Client: The target is Protein Ves from Roseobacteraceae, possibly just one domain of it: MPTPWKNGGGLTREIASHSNIDDIHWRLSIADVDRDGPFSCFPGLSRILTVIEGNGMTLHTDDATLSAQPHQPLAFAGDLPVTGRLIDGPVRNFNLIFDPQHVRPSVRLHQGPQTLNLAPADHAVHCLNGTVDLNGTTLNPGDTALITSGDIYMPDKTEIICVTL

The starting nanobody, numbered sequentially along its chain, is: QVQLVESGGGSVQPGESLRLSCQASGRIDSLHSIAWYRQAPGKQRELVARILKSGVLVYGDSAWGRFTISRDNTRNTVYLQMTSLNVEDTAVYYCNGNLKPDKPDDDDNDYWGRGTQVTVSS

This is the structural model for those sequences.
Amino acid sequence: MPTPWKNGGGLTREIASHSNIDDIHWRLSIADVDRDGPFSCFPGLSRILTVIEGNGMTLHTDDATLSAQPHQPLAFAGDLPVTGRLIDGPVRNFNLIFDPQHVRPSVRLHQGPQTLNLAPADHAVHCLNGTVDLNGTTLNPGDTALITSGDIYMPDKTEIICVTL
Amino acid sequence: QVQLVESGGGSVQPGESLRLSCQASGRIDSLHSIAWYRQAPGKQRELVARILKSGVLVYGDSAWGRFTISRDNTRNTVYLQMTSLNVEDTAVYYCNGNLKPDKPDDDDNDYWGRGTQVTVSS
């Protein structure tokens, strides 16, 4: 279920998450952001934000401005008070929110043509563009696979995000 | 031949949950994958979730965070647990089984159930 932001500037859909009884270990989501505004804070957690559609945004803090360029993962502390400013229109963001005491994740974008070999670990593979083959099944744009190992066959004009947790 | 029979559909209000079941006849362990698809009125059939024999899980765009696929090999059954249902989830839900890895020429190895109706109305 898409979740509207309190300020009306965006919608968030959770892709996947993992938690223990009382603790979030990690959460993956996609947010559609159509106006400037403050980000939610997540004390004790870390974030990796990637702009996957649009021209990017800047994140303004008391001490600095961070640049979220398209297709470049940007890591920052979850409790950092941040106001986002869009660069030339709306964006779609792929978000990983995680507890750094429990996971040491990576977020990487890959483009075809190529074959990727995923070493044993907990992976989330989200298809952005085109159609790829993951362990003998197809992923279309918007699909996400949860997998521990395998091969991804990526034709030309394909793109995925691979999260290793 | 594998036959797939869906059950568990019905009418619910927004915010409620349902669990769909897909029971396979014959050899479920011979299937490469079992999946749930759905088709809403006037729309194309779309993937909801797929589970591969290896345990790989694939979720389509419509299922994020709300639906979970699982398999019980002792009952030869695959489940779709649906939570936080809304009116856009109204559709016929179909179980699909696939004998071989999906390749560009794979349209002749699918088995489909007859479907189970899910209706979400306020």

Consultant: All structures here, and every verdict on whether binding rises, falls or holds, come from computation rather than measurement.

Client: The first round makes Val58Ile in the nanobody's CDR2. What happens?

Consultant: Predicted affinity decreases. Val58 rests against the target's Leu139 and Ala145, while the isoleucine variant cannot be placed reliably on the target. Isoleucine is only a methylene larger, so the space may be tight, though that is a guess without a trustworthy structure.

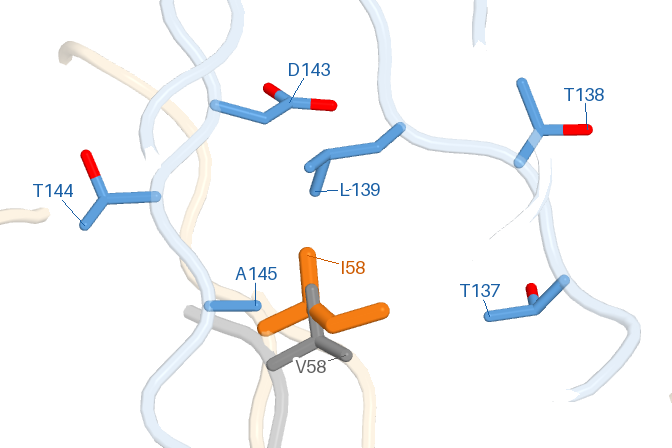
Val58Ile near target Leu139 and Ala145, with the old side chain gray, the new one orange and target residues blue. Dashes in these pictures mark polar contacts in a single prediction; only those that persist from model to model count as bonds in the text.

Client: What about Val56Gly, also in CDR2?

Consultant: Predicted affinity increases greatly, and this becomes the working design. Valine lies against target Ile147, whereas glycine only grazes Leu146 and Ile147. Elsewhere, binder His32 gains a hydrogen bond to the Asn135 backbone, Arg50 settles against Thr137, and Gly65 forms a backbone bond with Met1. Binder Arg66 loses Met1, and Asp102 loses its backbone bond to Gly136. Removing bulk, or freeing the backbone, may let the whole nanobody seat better.

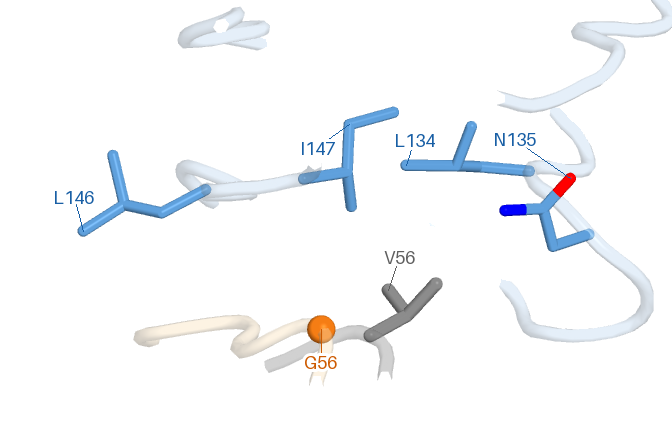
Val56Gly beside target Leu146 and Ile147.

Client: And Pro101Asn, in CDR3?

Consultant: Predicted affinity is essentially unchanged. Proline just brushes target Gly136, and asparagine finds no lasting partner. Target Met1 trades its bond with binder Gly65 for contact with Arg66. We keep proline.

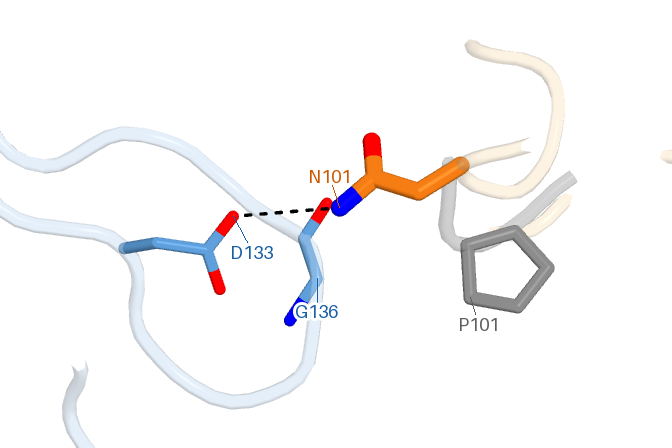
Pro101Asn near target Asp133 and Gly136.

Client: Does Leu99Pro, in the same loop, make a difference?

Consultant: It leaves predicted affinity about where it is. Neither residue engages the target consistently, and the loop apparently tolerates proline's rigidity here. Leu99 stays.

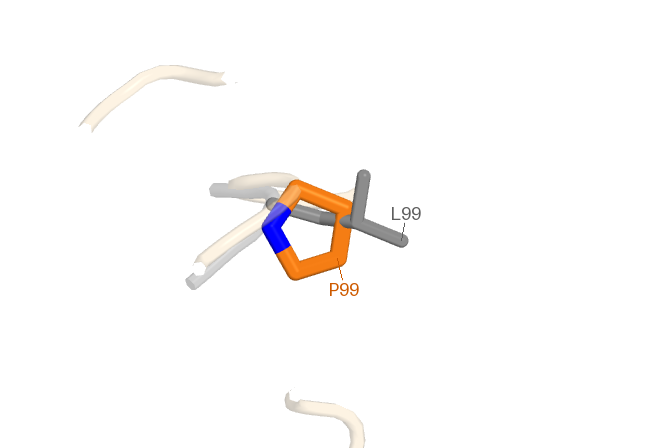
Leu99Pro, with no target residue close enough to show.

Client: How does Leu57Val + Tyr59Phe fare in CDR2?

Consultant: Predicted affinity increases, so both replacements enter the working design. Binder positions 57 and 59 retain their backbone hydrogen bonds to target Leu146 and Thr144, the alternating pattern of paired strands. Valine, which suits strands well, adds packing against Leu146, while phenylalanine drops tyrosine's hydroxyl. Binder Gly65 also moves its backbone bond from Met1 to Ile15. This round alone cannot divide the credit.

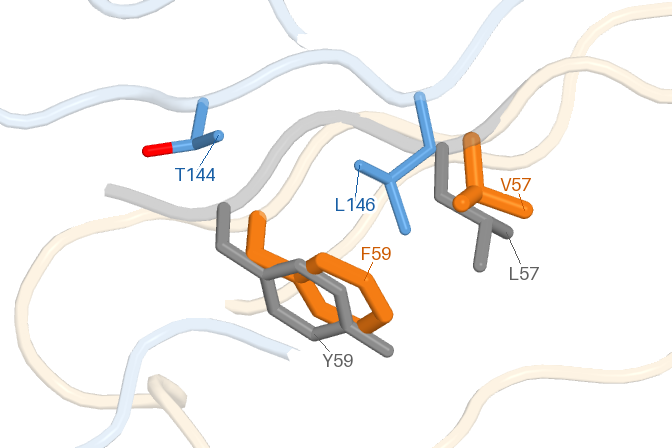
Leu57Val + Tyr59Phe alongside target Thr144 and Leu146.

Client: Between those two positions, what does Val58Met do?

Consultant: It brings a large decrease in predicted affinity. Methionine keeps valine's contacts with target Leu139 and Ala145 and reaches on to Leu134 and Thr137, but binder Arg50 loses its hydrogen bond to Thr137. As with isoleucine, I suspect crowding: touching more of the target need not mean fitting it better.

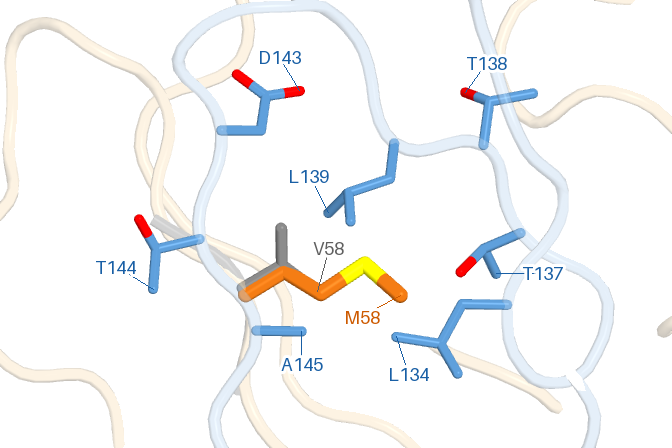
Val58Met among target Leu134, Thr137, Leu139 and Ala145.

Client: What comes of Leu52Asn + Phe59Leu, both in CDR2?

Consultant: Predicted affinity decreases sharply, and no dependable bound arrangement emerges. In the working design, Leu52 leans on target Thr137 and Phe59 bonds to Thr144 through its backbone. Making the first polar could spoil its packing, and removing the second's ring could unsettle the strand. Either or both may be responsible.

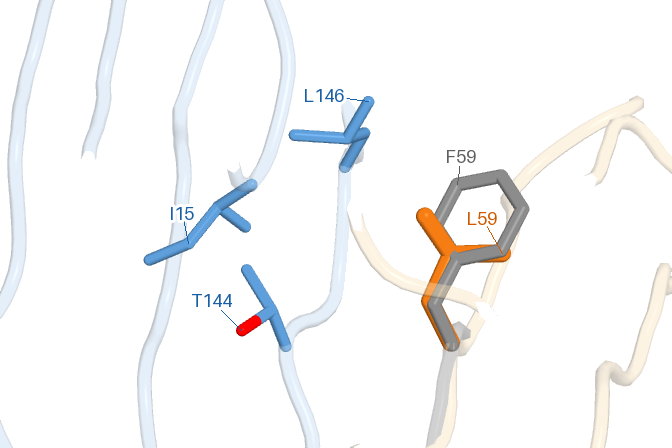
Phe59Leu near target Ile15, Thr144 and Leu146, with the variant laid onto the earlier design's pose.

Client: Staying in CDR2, how about Arg50Gly + Val57Ile?

Consultant: There is a steep decrease in predicted affinity. Glycine gives up arginine's hydrogen bond and packing with target Thr137, and isoleucine keeps the backbone bond to Leu146 but loses the packing. Binder Leu52 also leaves Thr137, while Asp61 and Gly65 lose backbone bonds to Arg13 and Ile15. New contacts from binder Val58 to Thr137 and Pro101 to Asn135 apparently cannot compensate. Losing arginine is a plausible cause, but the effects are not separated.

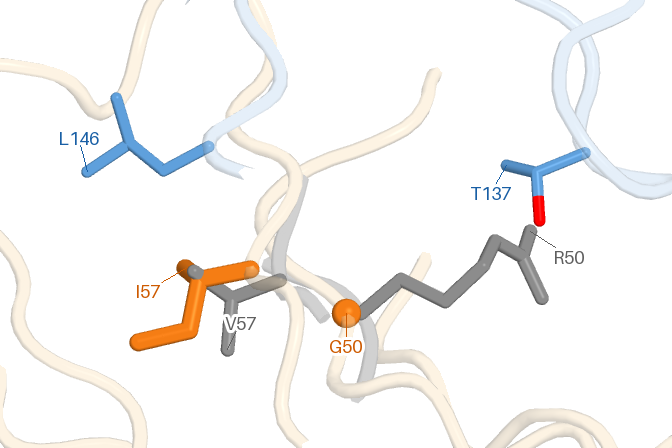
Arg50Gly + Val57Ile beside target Thr137 and Leu146.

Client: What follows from Asp107Arg, a charge reversal in CDR3?

Consultant: Predicted affinity holds roughly steady. Neither side chain has a persistent target contact, which probably explains why the charge matters so little. We retain aspartate.

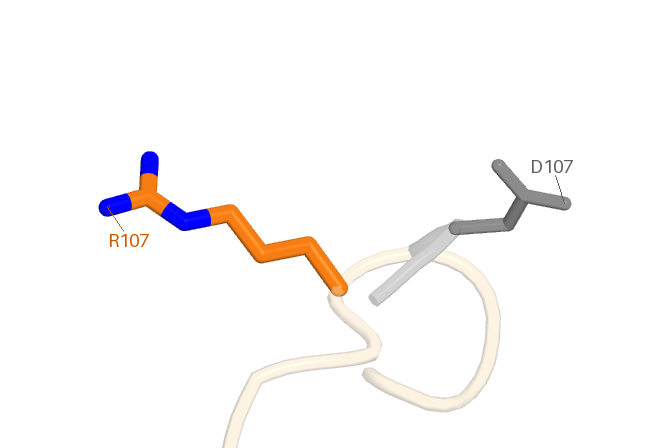
Asp107Arg, with the old binder laid onto the new pose and no target residue near enough to draw.

Client: And Asp29Ser, in CDR1?

Consultant: No real change in predicted affinity results. Serine removes a negative charge, but neither residue stays in touch with the target, so there seems little to gain or lose. Asp29 remains.

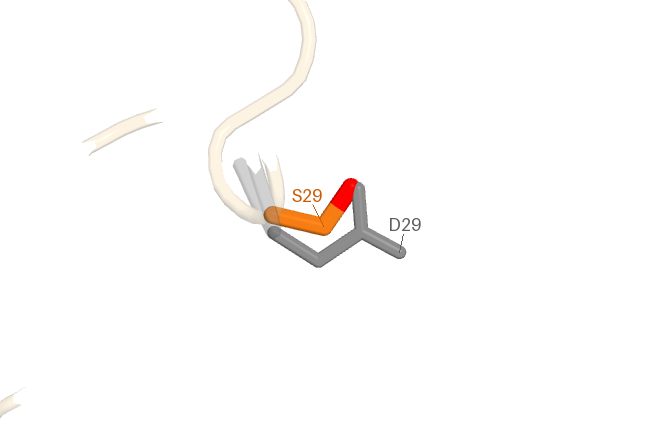
Asp29Ser, with no target residue within drawing range.

Client: What happens with Val58Met + Pro101Ser?

Consultant: The pair decreases predicted affinity. Methionine again extends to target Leu134 and Thr137, and serine loses proline's faint touch on Gly136. In the binder's framework, Trp64 stops packing against His126 and Gly142, and Gly65 loses its bond to Ile15. Methionine is the likely cause, since it is harmful alone, though the contacts do not explain why this drop is milder.

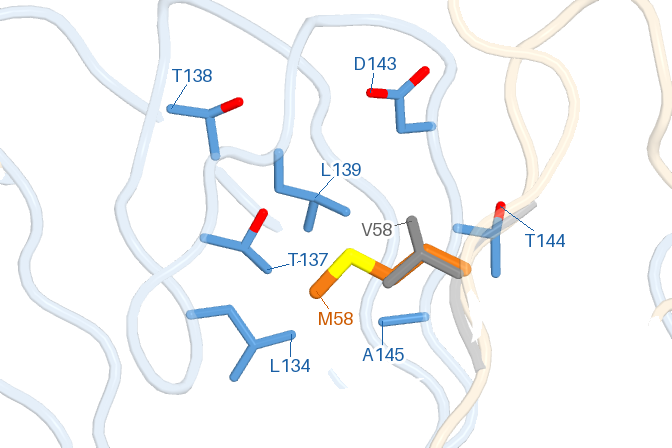
Val58Met in the double variant, near target Leu134, Thr137, Leu139 and Ala145.

Client: Suppose Phe59Tyr restores the original residue there?

Consultant: Predicted affinity decreases, so phenylalanine stays. Tyrosine preserves the backbone bond to target Thr144 and even adds contact with Leu146. Its hydroxyl may be poorly accommodated beside that nonpolar side chain. This isolates a benefit of Phe59 when Val57 is present, while leaving valine's own contribution open.

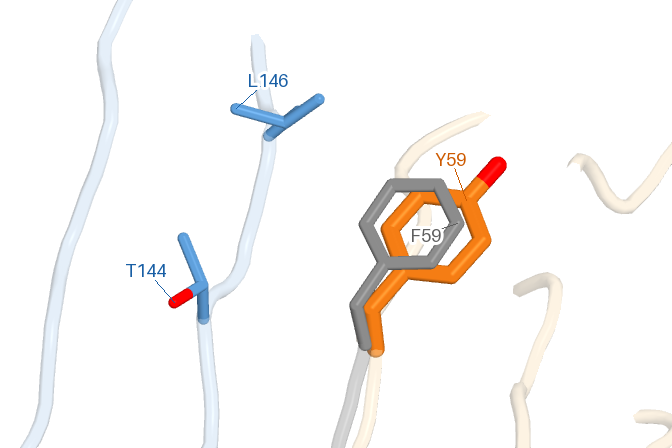
Phe59Tyr next to target Thr144 and Leu146.

Client: What is the outcome of Arg50Leu + Gly56Pro?

Consultant: A large decrease in predicted affinity, with the binder's placement left uncertain. Leucine cannot supply Arg50's side-chain hydrogen bond to target Thr137. Proline puts a ring where glycine only skims Leu146 and Ile147, and restricts the backbone just before the paired strand. Both are plausible liabilities, but neither can be singled out.

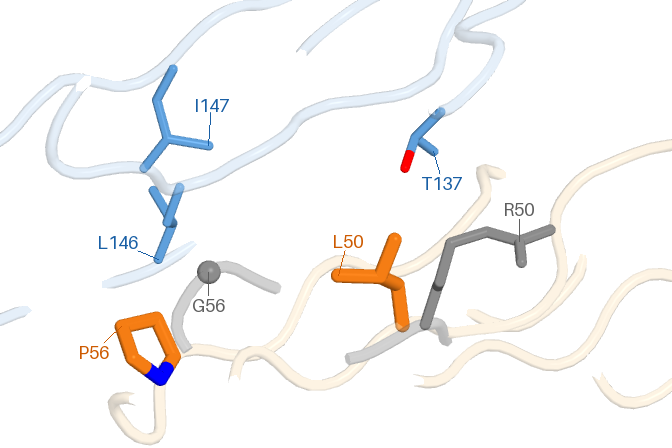
Arg50Leu + Gly56Pro near target Thr137, Leu146 and Ile147.

Client: How does Asn98Gln do in CDR3?

Consultant: Predicted affinity increases, and Gln98 joins the working design. Asparagine has no stable target contact, but glutamine hydrogen-bonds to the backbone of target Gly136, probably because its extra methylene brings the same amide within reach. Binder Asp102 also gains packing on Gly136 and a bond to the Thr138 backbone. It comes close to target Asp133 too, a potential repulsion that the gains seem to outweigh.

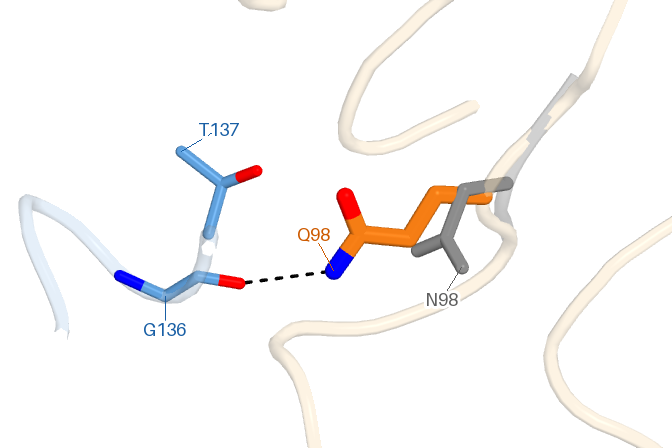
Asn98Gln beside target Gly136 and Thr137.

Client: And His32Phe, in CDR1?

Consultant: With that replacement, predicted affinity decreases. Histidine hydrogen-bonds to the backbone of target Asn135, whereas phenylalanine can only lie against Asn135 and Gly136. Binder Asp102 also loses its newly gained contacts with Gly136 and the Thr138 backbone. This loop's exposed backbone seems to prefer a polar partner, so histidine stays.

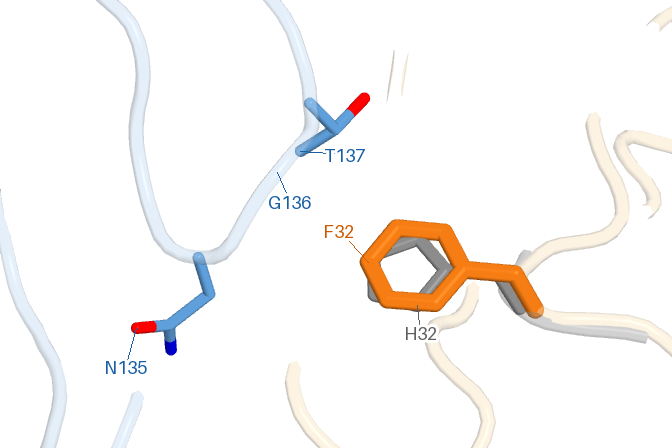
His32Phe near target Asn135, Gly136 and Thr137.

Client: Which design comes out best overall?

Consultant: The one carrying Val56Gly + Leu57Val + Tyr59Phe + Asn98Gln. Its predicted affinity is far higher than the starting nanobody's, and its interface is modelled with confidence. Its sequence is: QVQLVESGGGSVQPGESLRLSCQASGRIDSLHSIAWYRQAPGKQRELVARILKSGGVVFGDSAWGRFTISRDNTRNTVYLQMTSLNVEDTAVYYCNGQLKPDKPDDDDNDYWGRGTQVTVSS

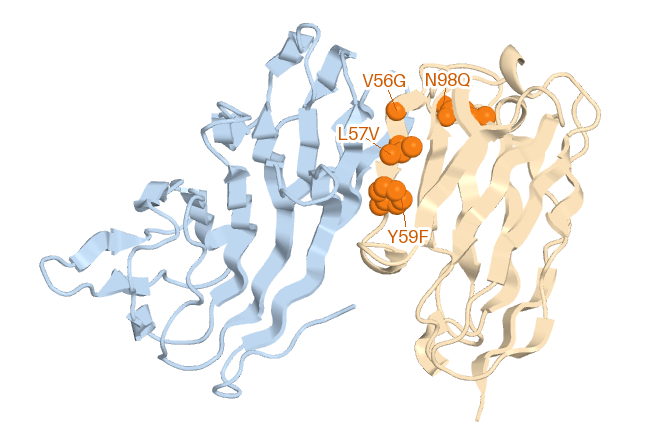
The whole final complex, with the target pale blue, the binder pale orange and side chains that differ from the start as orange spheres.

Client: So what does this target want from a binder?

Consultant: The predictions favor a CDR2 strand that pairs backbone to backbone with target Thr144 and Leu146. They favor glycine at binder position 56, a compact valine at 58 against Leu139 and Ala145, and phenylalanine over tyrosine at 59. Val57 fits against Leu146, though its benefit is never isolated.

Around target Asn135 to Thr138, they favor hydrogen-bonding side chains with enough reach: binder His32 for the Asn135 backbone, Gln98 for the Gly136 backbone and Asp102 for Thr138. Binder Arg50 and Leu52 cover Thr137 and look worth keeping, although they change only in paired replacements.

The modelled interface also includes the binder's framework, where no replacement is tried. Asp61 forms a salt bridge with target Arg13, Gly65 now bonds to the Glu14 backbone, and Trp64 nestles among Arg13, Ile15, Ile30, His126 and Gly142.

The replacements tried at binder positions 29, 99, 101 and 107 offer little on their own. The predictions argue against enlarging 58, restoring valine at 56 or the hydroxyl at 59, and trading His32's hydrogen bond for nonpolar contact.